Reading an antibody interface with an ArsR family regulator

The starting design is an antibody Fv that sits across helices, strands and a loop of its target, a DNA-binding transcriptional regulator of the ArsR family from Actinomycetes. All structures here, and all verdicts on whether binding rises, falls or holds, are computed rather than measured.

Target sequence: MGTVASLDGCADPAAHPEKVRLATENAPGAEELSRVSAIFKLLGDPTRTRLLYALLEAGELCVCDLAAATGTAEATVSQSLRMLRASAVVSGRREGRNVFYRLSDSHVRLLLDVTREHITHHAAAEPQPGAAR

Starting design: VH: EVHLVESGGGLVQPGRSLRLSCAASGFTFSDYDMHWVRQAPGKGLEWVSDITPESKYIGYADSVKGRFTVSRDNAKNSLYLQMNSLRGEDTAIYYCAKAQTDPEQPEDIYMDVWGQGTTVTVSS VL: DIQMTQSPILLSASVGDRVTITCRASQSIVDNVNWYQQRTNGSPRLLIYAASKLHSGVPSRFSGSGSGTDFTLTINSLQPDDEADYYCQQEYHSKEVTFGAGTRLEIK

Here is the predicted structure of the unmutated complex.
């Protein structure tokens, strides 16, 4: 058993079988996990994030207004919004030659708000004993 | 089954006026943006004007601004183009066209149905 | 205004050939390009929208590609009925609609 004998309880079986069972039984399916991961990957882009926070503040904007508000080229804005709309993060409506975009629902707004609150809380709370590591 | 039929073309002198009509059938006319596009003899297509379902947004090519007025009567399924101060360069076949969009892909817009055209000749 | 520069102006090819028509926008328009066919004495007919999407009822030998400023219409295995004029058209956000000057395709 030696010095490694203390690891037998960690090797097999699980230390807390009921917690492992609960986590396994309530795990999201592969399709749901794929969709969740894709949303976070989509939101991981600074240009797309900048557009989303502009929409959060203004409600609804067209491509040229978003370009002006964010200092981003119109073609880049247009392409980013198509990606965000395709993933249902924003919705769009056409009026004539203009397409107006908004955050698709309150869950997207909540995600953006919570993320900003988290960043603000983390910055304000640093350094916490043991937290920053 | 979807049909657009232009009418009202003819021979007119410069400086005069003419009103074109486009009769729509086979679709819910009041749901769609409509366009006027013209084609001078031996030349390419030139966009003239568009109009939204409730006429909230209207566009004109620079070449016709101030002289042409687009309108629609949704109760009559009809699109109109009032052409004032006509010039020789307005001589063309005038087409009306229906715009198609997809609410799920609002960036995509295209003219999916065209009429047969009506000929306007402006000659001194 | 966004200018659409189309080339070639005239194209002559044989049945069965693969032909390519190009269109260049004066500024980036992402994929807001449509392609139309007009046969002699006919009205324009939509072929391709959003640069690459095939309109319903259009034969699959027609395809579109491109993004930004450079766009291409390709006809694989040319048929006699493909003799026509071809136009690219942009409908970029908030801008006037403009067409290319056209390409006349003649079948030998």
């Amino acid at each position: 058993m030696g010095t490694v004998a203390s690891l037998d309880g960690c090797a097999d079986p699980a230390a807390h079988p009921e917690k492992v069972r609960l986590a396994t039984e309530n795990a999201p399916g592969a399709e749901e996990l794929s969709r969740v991961s894709a949303i976070f990957k989509l939101l991981g882009d600074p240009t797309r994030t900048r557009l989303l926070y502009a929409l959060l503040e203004a409600g609804e904007l067209c491509v040229c207004d978003l370009a002006a508000a964010t200092g981003t080229a119109e073609a880049t804005v247009s392409q980013s919004l198509r990606m965000l709309r395709a993933s249902a993060v924003v919705s769009g409506r056409r009026e004539g030659r203009n397409v107006f975009y908004r955050l698709s629902d309150s869950h997207v707004r909540l995600l953006l708000d919570v993320t900003r609150e988290h960043i603000t809380h983390h910055a304000a709370a640093e350094p916490q004993p043991g937290a920053a590591r | 089954e979807v049909h657009l039929v232009e009418s009202g073309g003819g021979l007119v002198q410069p400086g005069r006026s003419l009103r074109l009509s486009c009769a729509a059938s086979g679709f819910t006319f009041s749901d769609y943006d409509m366009h006027w596009v013209r084609q001078a003899p031996g030349k390419g297509l030139e966009w003239v004007s568009d109009i939204t379902p409730e006429s909230k947004y209207i566009g004109y090519a620079d070449s016709v601004k101030g002289r042409f007025t687009v309108s629609r009567d949704n109760a009559k399924n009809s699109l109109y183009l009032q052409m004032n101060s006509l010039r020789g360069e307005d001589t063309a076949i005038y087409y009306c066209a229906k715009a198609q969009t997809d609410p799920e892909q609002p960036e995509d817009i295209y003219m999916d149905v065209w009429g047969q055209g009506t000929t306007v000749t402006v000659s001194s | 205004d966004i200018q659409m520069t189309q080339s070639p102006i005239l194209l002559s090819a044989s049945v069965g050939d693969r032909v390519t028509i190009t269109c260049r926008a004066s500024q980036s328009i992402v994929d807001n390009v449509n392609w139309y066919q007009q046969r002699t004495n006919g009205s324009p007919r939509l072929l391709i929208y959003a640069a690459s999407k095939l309109h319903s009822g259009v034969p699959s030998r027609f395809s579109g590609s491109g993004s930004g400023t450079d766009f291409t219409l390709t006809i694989n295995s040319l048929q006699p009925d493909d003799e026509a004029d071809y136009y690219c058209q942009q409908e970029y956000h908030s801008k006037e609609v403009t067409f290319g000057a056209g390409t006349r395709l003649e079948i030998k």

Binder residues carry H: for the heavy chain or L: for the light chain, and target residues have no prefix. Numbering runs sequentially along each chain and follows no antibody scheme.

CDR-H3 lies against the target's strands, where H:P106 and H:E107 make backbone hydrogen bonds to R94, and reaches R85 on a helix. CDR-H2 pairs H:D50 with R97 and H:K56 with E95. In the light chain, CDR-L1 gathers around R82, while CDR-L3 touches V63, A75, R97 and N98. Each variant is made from the best design so far, called the parent.

H:T52D alters a CDR-H2 threonine that only grazes E95 and G96. Is it true that this would impair recognition of the target? It is not; predicted recognition stays steady, and the parent is kept. The aspartate brushes G96, and H:Y57 now rests against that glycine too. The position seems too peripheral for the added charge to matter.

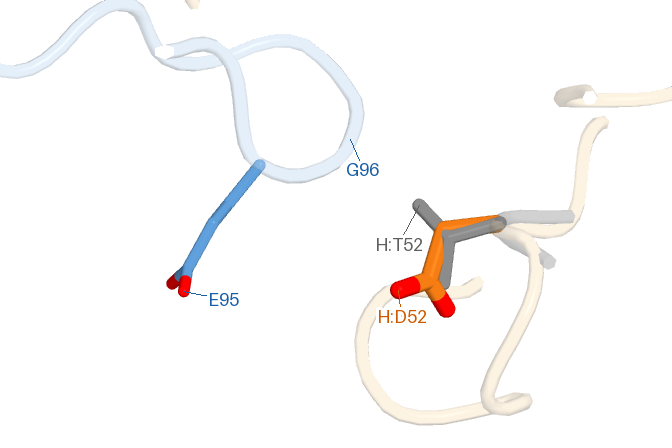
H:T52D is shown with E95 and G96, with the old side chain in gray, the new one in orange and target residues in blue. Only one of the repeated predictions is pictured each time, with dashes for its possible hydrogen bonds; some don't hold up in repeat predictions, and the text doesn't count them.

The next variant combines H:E107K with L:E96D. H:E107 forms a salt bridge with R85, lies against R82 and Y101, and hydrogen bonds to Y101 as well as R94, whereas L:E96 hardly reaches R97. Does binding drop? Yes, predicted binding drops sharply, and both substitutions are discarded. No reliable bound structure emerges, so there are no new contacts to read. A lysine among arginines is a plausible source of repulsion, although its effect cannot be separated from that of L:E96D.

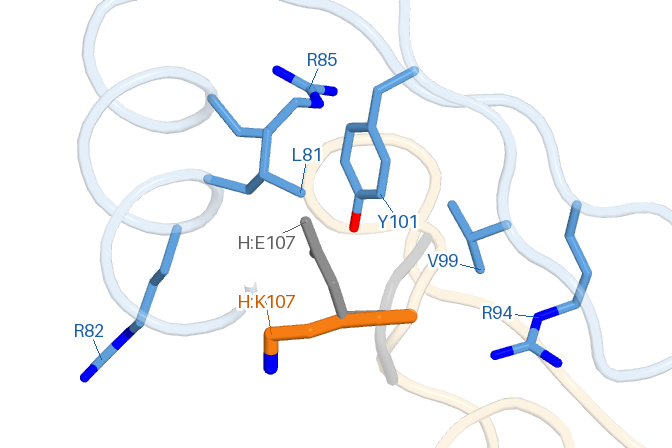
H:E107K is shown with target residues including R82, R85, R94 and Y101.

H:P106I replaces the CDR-H3 proline that nestles against R85, G92, R93 and V99. Does this variant outperform the parent? No, its computed performance is on par, and proline stays. Isoleucine keeps the backbone bond to R94 and the packing against R85 and R93, but gives up G92 and V99. Elsewhere, H:Q105 leaves R85 and L:K95 gains a salt bridge with E74. These shifts may offset one another, or the backbone bond may matter more than the ring.

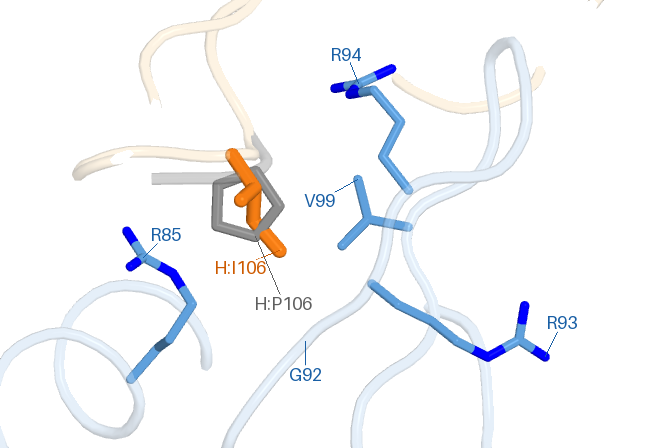
H:P106I is shown with R85, G92, R93, R94 and V99.

H:D108S removes a CDR-H3 acid that is only in glancing contact with R82 and R94. Does binding survive intact? Yes, it is predicted to be about the same, and the parent stands. Serine just skims R94. Despite having arginines nearby, the aspartate apparently contributes little.

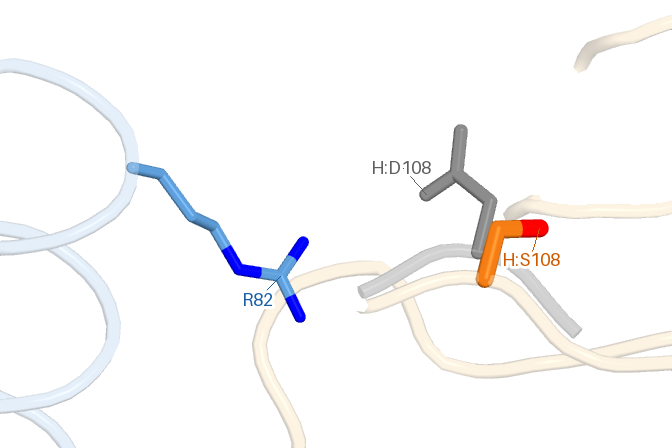
H:D108S is shown with R82.

In CDR-H1, H:D33N turns an aspartate at the fringe of G96 into its neutral amide. Would recognition be impaired? No, modelled recognition is essentially unchanged, and the substitution is not retained. Asparagine makes the same faint contact, and with no salt bridge to lose, the charge is probably dispensable.

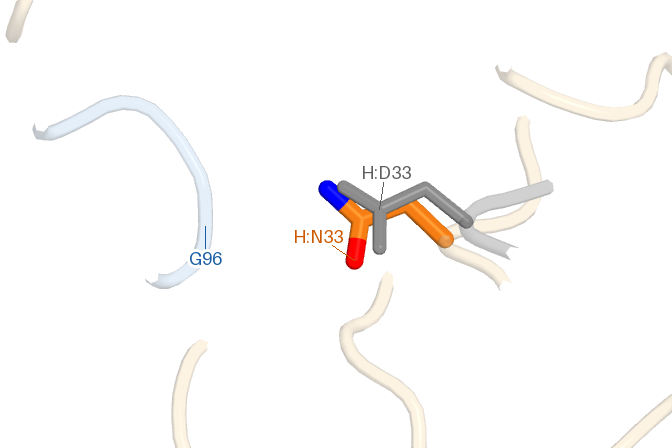
H:D33N is shown with G96.

H:I109M exchanges a branched CDR-H3 side chain lying against R94 for a longer, more flexible one. Does binding to the target fall? No, predicted binding climbs, and this variant becomes the parent. Methionine still lies against R94, and now H:T101 packs there too, while L:E91 forms a salt bridge with the same arginine. H:Q105 loosens from R85. The unbranched chain may leave its neighbors room to close around R94.

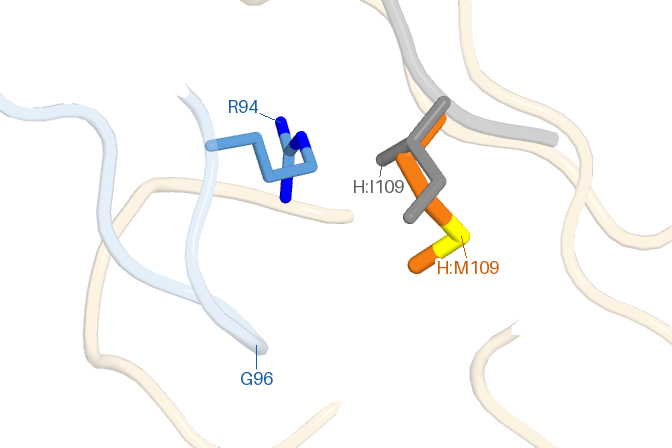
H:I109M is shown with R94 and G96.

H:Q105D and H:E107D together put two short acids in CDR-H3. In the parent, H:Q105 scarcely meets R85, while H:E107 bridges to it and also engages R82, R94 and Y101. Is it fair to say that this variant outperforms the parent? No, it is predicted to underperform, and neither substitution is kept. Both aspartates form salt bridges with R85, and H:D107 adds one with R82 while retaining the hydrogen bonds. However, it no longer packs against R85 or Y101, and H:E104 loses its backbone bond to R85. Extra charge pairs may fail to repay a looser fit, though neither substitution can be blamed alone.

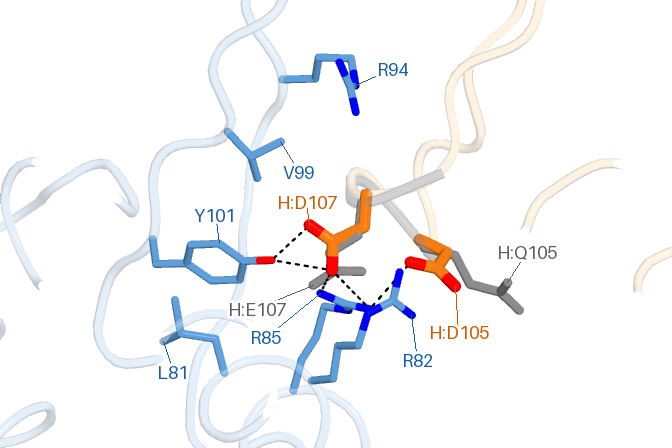
H:E107D and H:Q105D are shown with target residues including R82, R85, R94 and Y101.

H:T101V and L:Y92F each do away with a hydroxyl group. The threonine rests on R94, and the CDR-L3 tyrosine hydrogen bonds to the backbone of A75. Does binding survive the pair? Yes, and it is predicted to improve, so both pass into the new parent. Valine stays on R94, while phenylalanine settles against E74, A75 and S78. L:K95 gains a salt bridge with E74, and H:P106 slips off R93. Nonpolar packing may suit these spots better than a hydroxyl does, but the credit belongs to the pair.

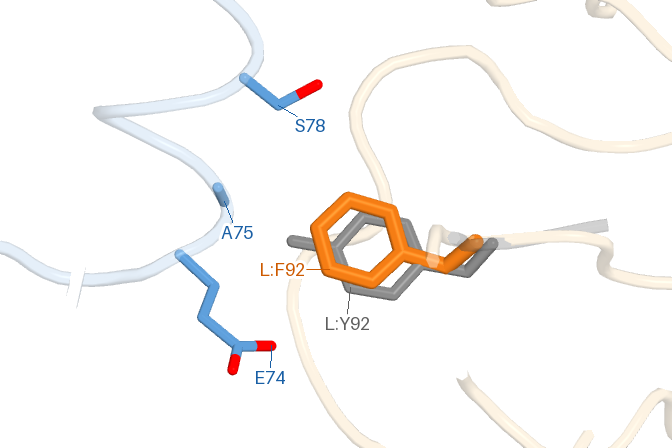
L:Y92F is shown with E74, A75 and S78.

L:V33L enlarges a CDR-L1 residue that has no lasting contact with the target. Is it true that recognition would suffer? No, it stays level in the prediction, and valine remains. Leucine makes no stable contact either. H:D108 picks up a salt bridge with R82 as L:V30 loses its packing there, a rearrangement with no apparent net benefit.

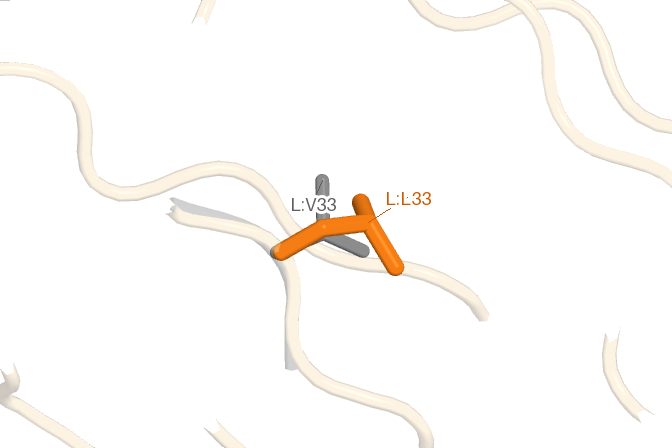
L:V33L is shown with no target residue close enough to be drawn.

H:E107Q keeps the length of the glutamate that touches R82, R85, R94 and Y101, but takes away its charge. Does binding drop? Yes, computed binding drops, and the parent keeps its glutamate. Glutamine preserves the bonds to R94 and Y101, adds hydrogen bonds to S78 and packs against S78, R82, V99 and Y101, yet lets go of R85. H:E104 also loses its bond to R85, while R82 trades L:V30 for H:Q105 and H:D108. The new contacts seem unable to replace the salt bridge with R85.

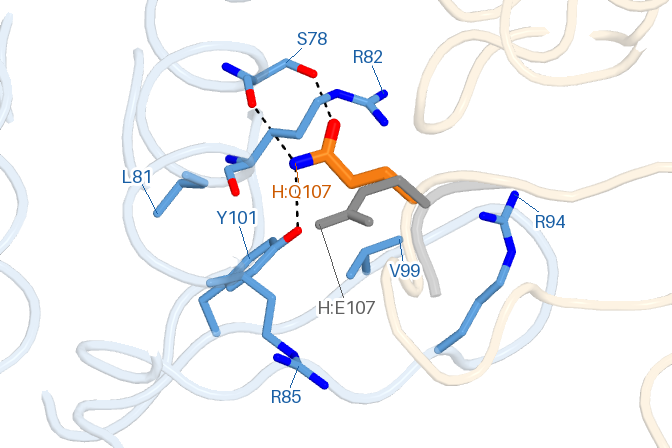
H:E107Q is shown with target residues including S78, R82, R85 and Y101.

L:K95D reverses the charge of a CDR-L3 lysine that pairs with E74 and makes a backbone hydrogen bond to R97. Does this variant surpass the parent? No, it is expected to bind less well and is set aside. Its own bond to R97 persists, but the salt bridge disappears, as does the bond between the backbones of L:S94 and R97. An acid facing E74 is probably repelled, which may unsettle the loop.

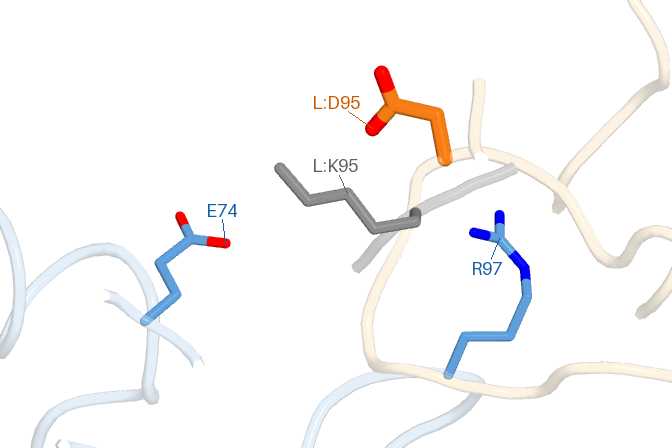
L:K95D is shown with E74 and R97.

L:K95H puts histidine in place of that same lysine, the partner of E74 and R97. Does binding come through intact? Yes, predicted binding is intact, though with no clear gain the lysine stays. Histidine hydrogen bonds to E74 and keeps the backbone bond to R97. Taken with the aspartate result, this suggests that a hydrogen bond donor can serve E74 about as well as a full positive charge.

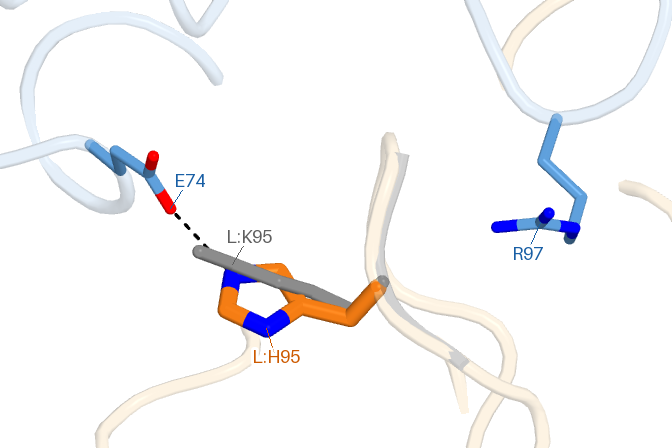
L:K95H is shown with E74 and R97.

H:D108Y brings a large aromatic ring to the position where aspartate only brushes R82 and R94. Would that impair recognition? No, recognition is predicted to improve, and the variant becomes the parent. Tyrosine forms a hydrogen bond with R82. Since serine here made little difference in an earlier parent, the gain likely comes from tyrosine's reach and bulk more than from removing the charge.

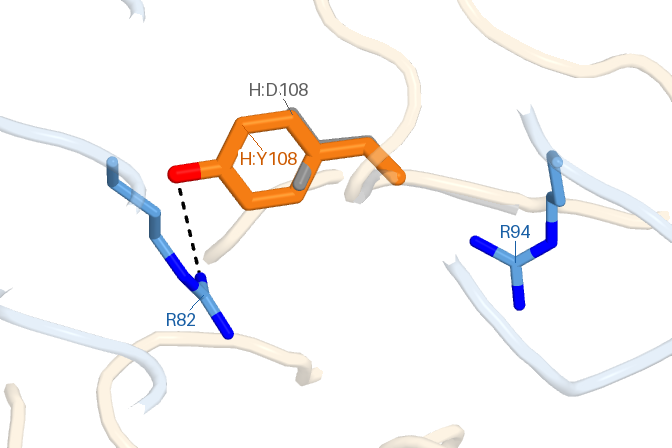
H:D108Y is shown with R82 and R94.

L:V30G and L:E91M change two light chain loops at once. The valine lies against A75, Q79 and R82, and the glutamate forms a salt bridge with R94. Does binding decline? Yes, modelled binding declines, and the parent is kept. Neither new residue holds a contact with the target, and L:N32 loses its hydrogen bond to R82. Glycine has no side chain to pack and methionine has no charge to pair, so either or both could be responsible.

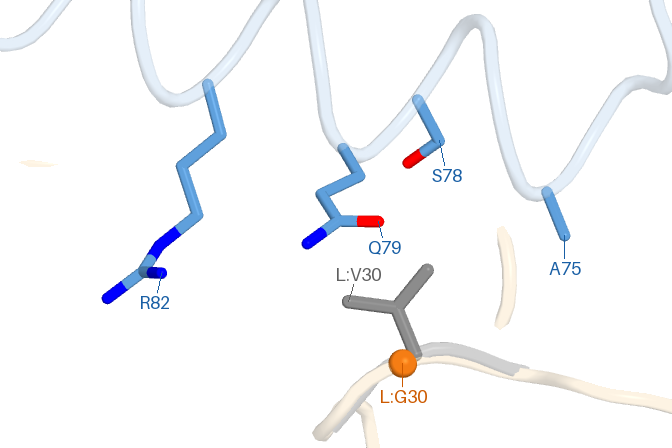
L:V30G is shown with A75, S78, Q79 and R82.

The best design overall carries H:T101V, H:D108Y, H:I109M and L:Y92F. It is predicted to bind far better than the starting design, and its interface is modelled with confidence.

Final design: VH: EVHLVESGGGLVQPGRSLRLSCAASGFTFSDYDMHWVRQAPGKGLEWVSDITPESKYIGYADSVKGRFTVSRDNAKNSLYLQMNSLRGEDTAIYYCAKAQVDPEQPEYMYMDVWGQGTTVTVSS VL: DIQMTQSPILLSASVGDRVTITCRASQSIVDNVNWYQQRTNGSPRLLIYAASKLHSGVPSRFSGSGSGTDFTLTINSLQPDDEADYYCQQEFHSKEVTFGAGTRLEIK

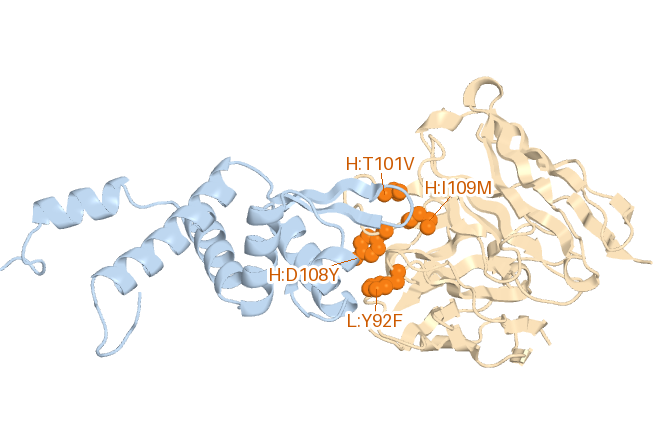
The whole final complex is shown with the target in pale blue, the binder in pale orange and the side chains that differ from the start as orange spheres.

The predictions favor a binder that surrounds the target's R82, R85 and R94 with both polar partners and close packing. For R85, they favor glutamate at H:107, which combines a negative charge with the length to pack against Y101. Around R94, they favor methionine at H:109, in a setting that includes H:V101, the acid L:E91 and backbone bonds from H:P106 and H:E107. At R82, they favor tyrosine at H:108, alongside L:V30, L:D31 and L:N32. Phenylalanine at L:92, tested only together with H:V101, covers the helix around A75, and lysine or histidine at L:95 serves E74. The salt bridges from H:D50 to R97 and from H:K56 to E95 persist, though their worth is untested.

The substitutions tried at H:33, H:52, H:106 and L:33 are tolerated without predicted gain. The predictions disfavor neutralizing H:E107 or placing an acid at L:95. On the evidence of paired substitutions, they also argue against shortening H:E107 or reversing its charge, and against stripping away the contacts of L:V30 and L:E91. Even on this arginine-rich surface, extra salt bridges do not ensure better predicted binding, and how closely each side chain fits appears to count as much as its charge.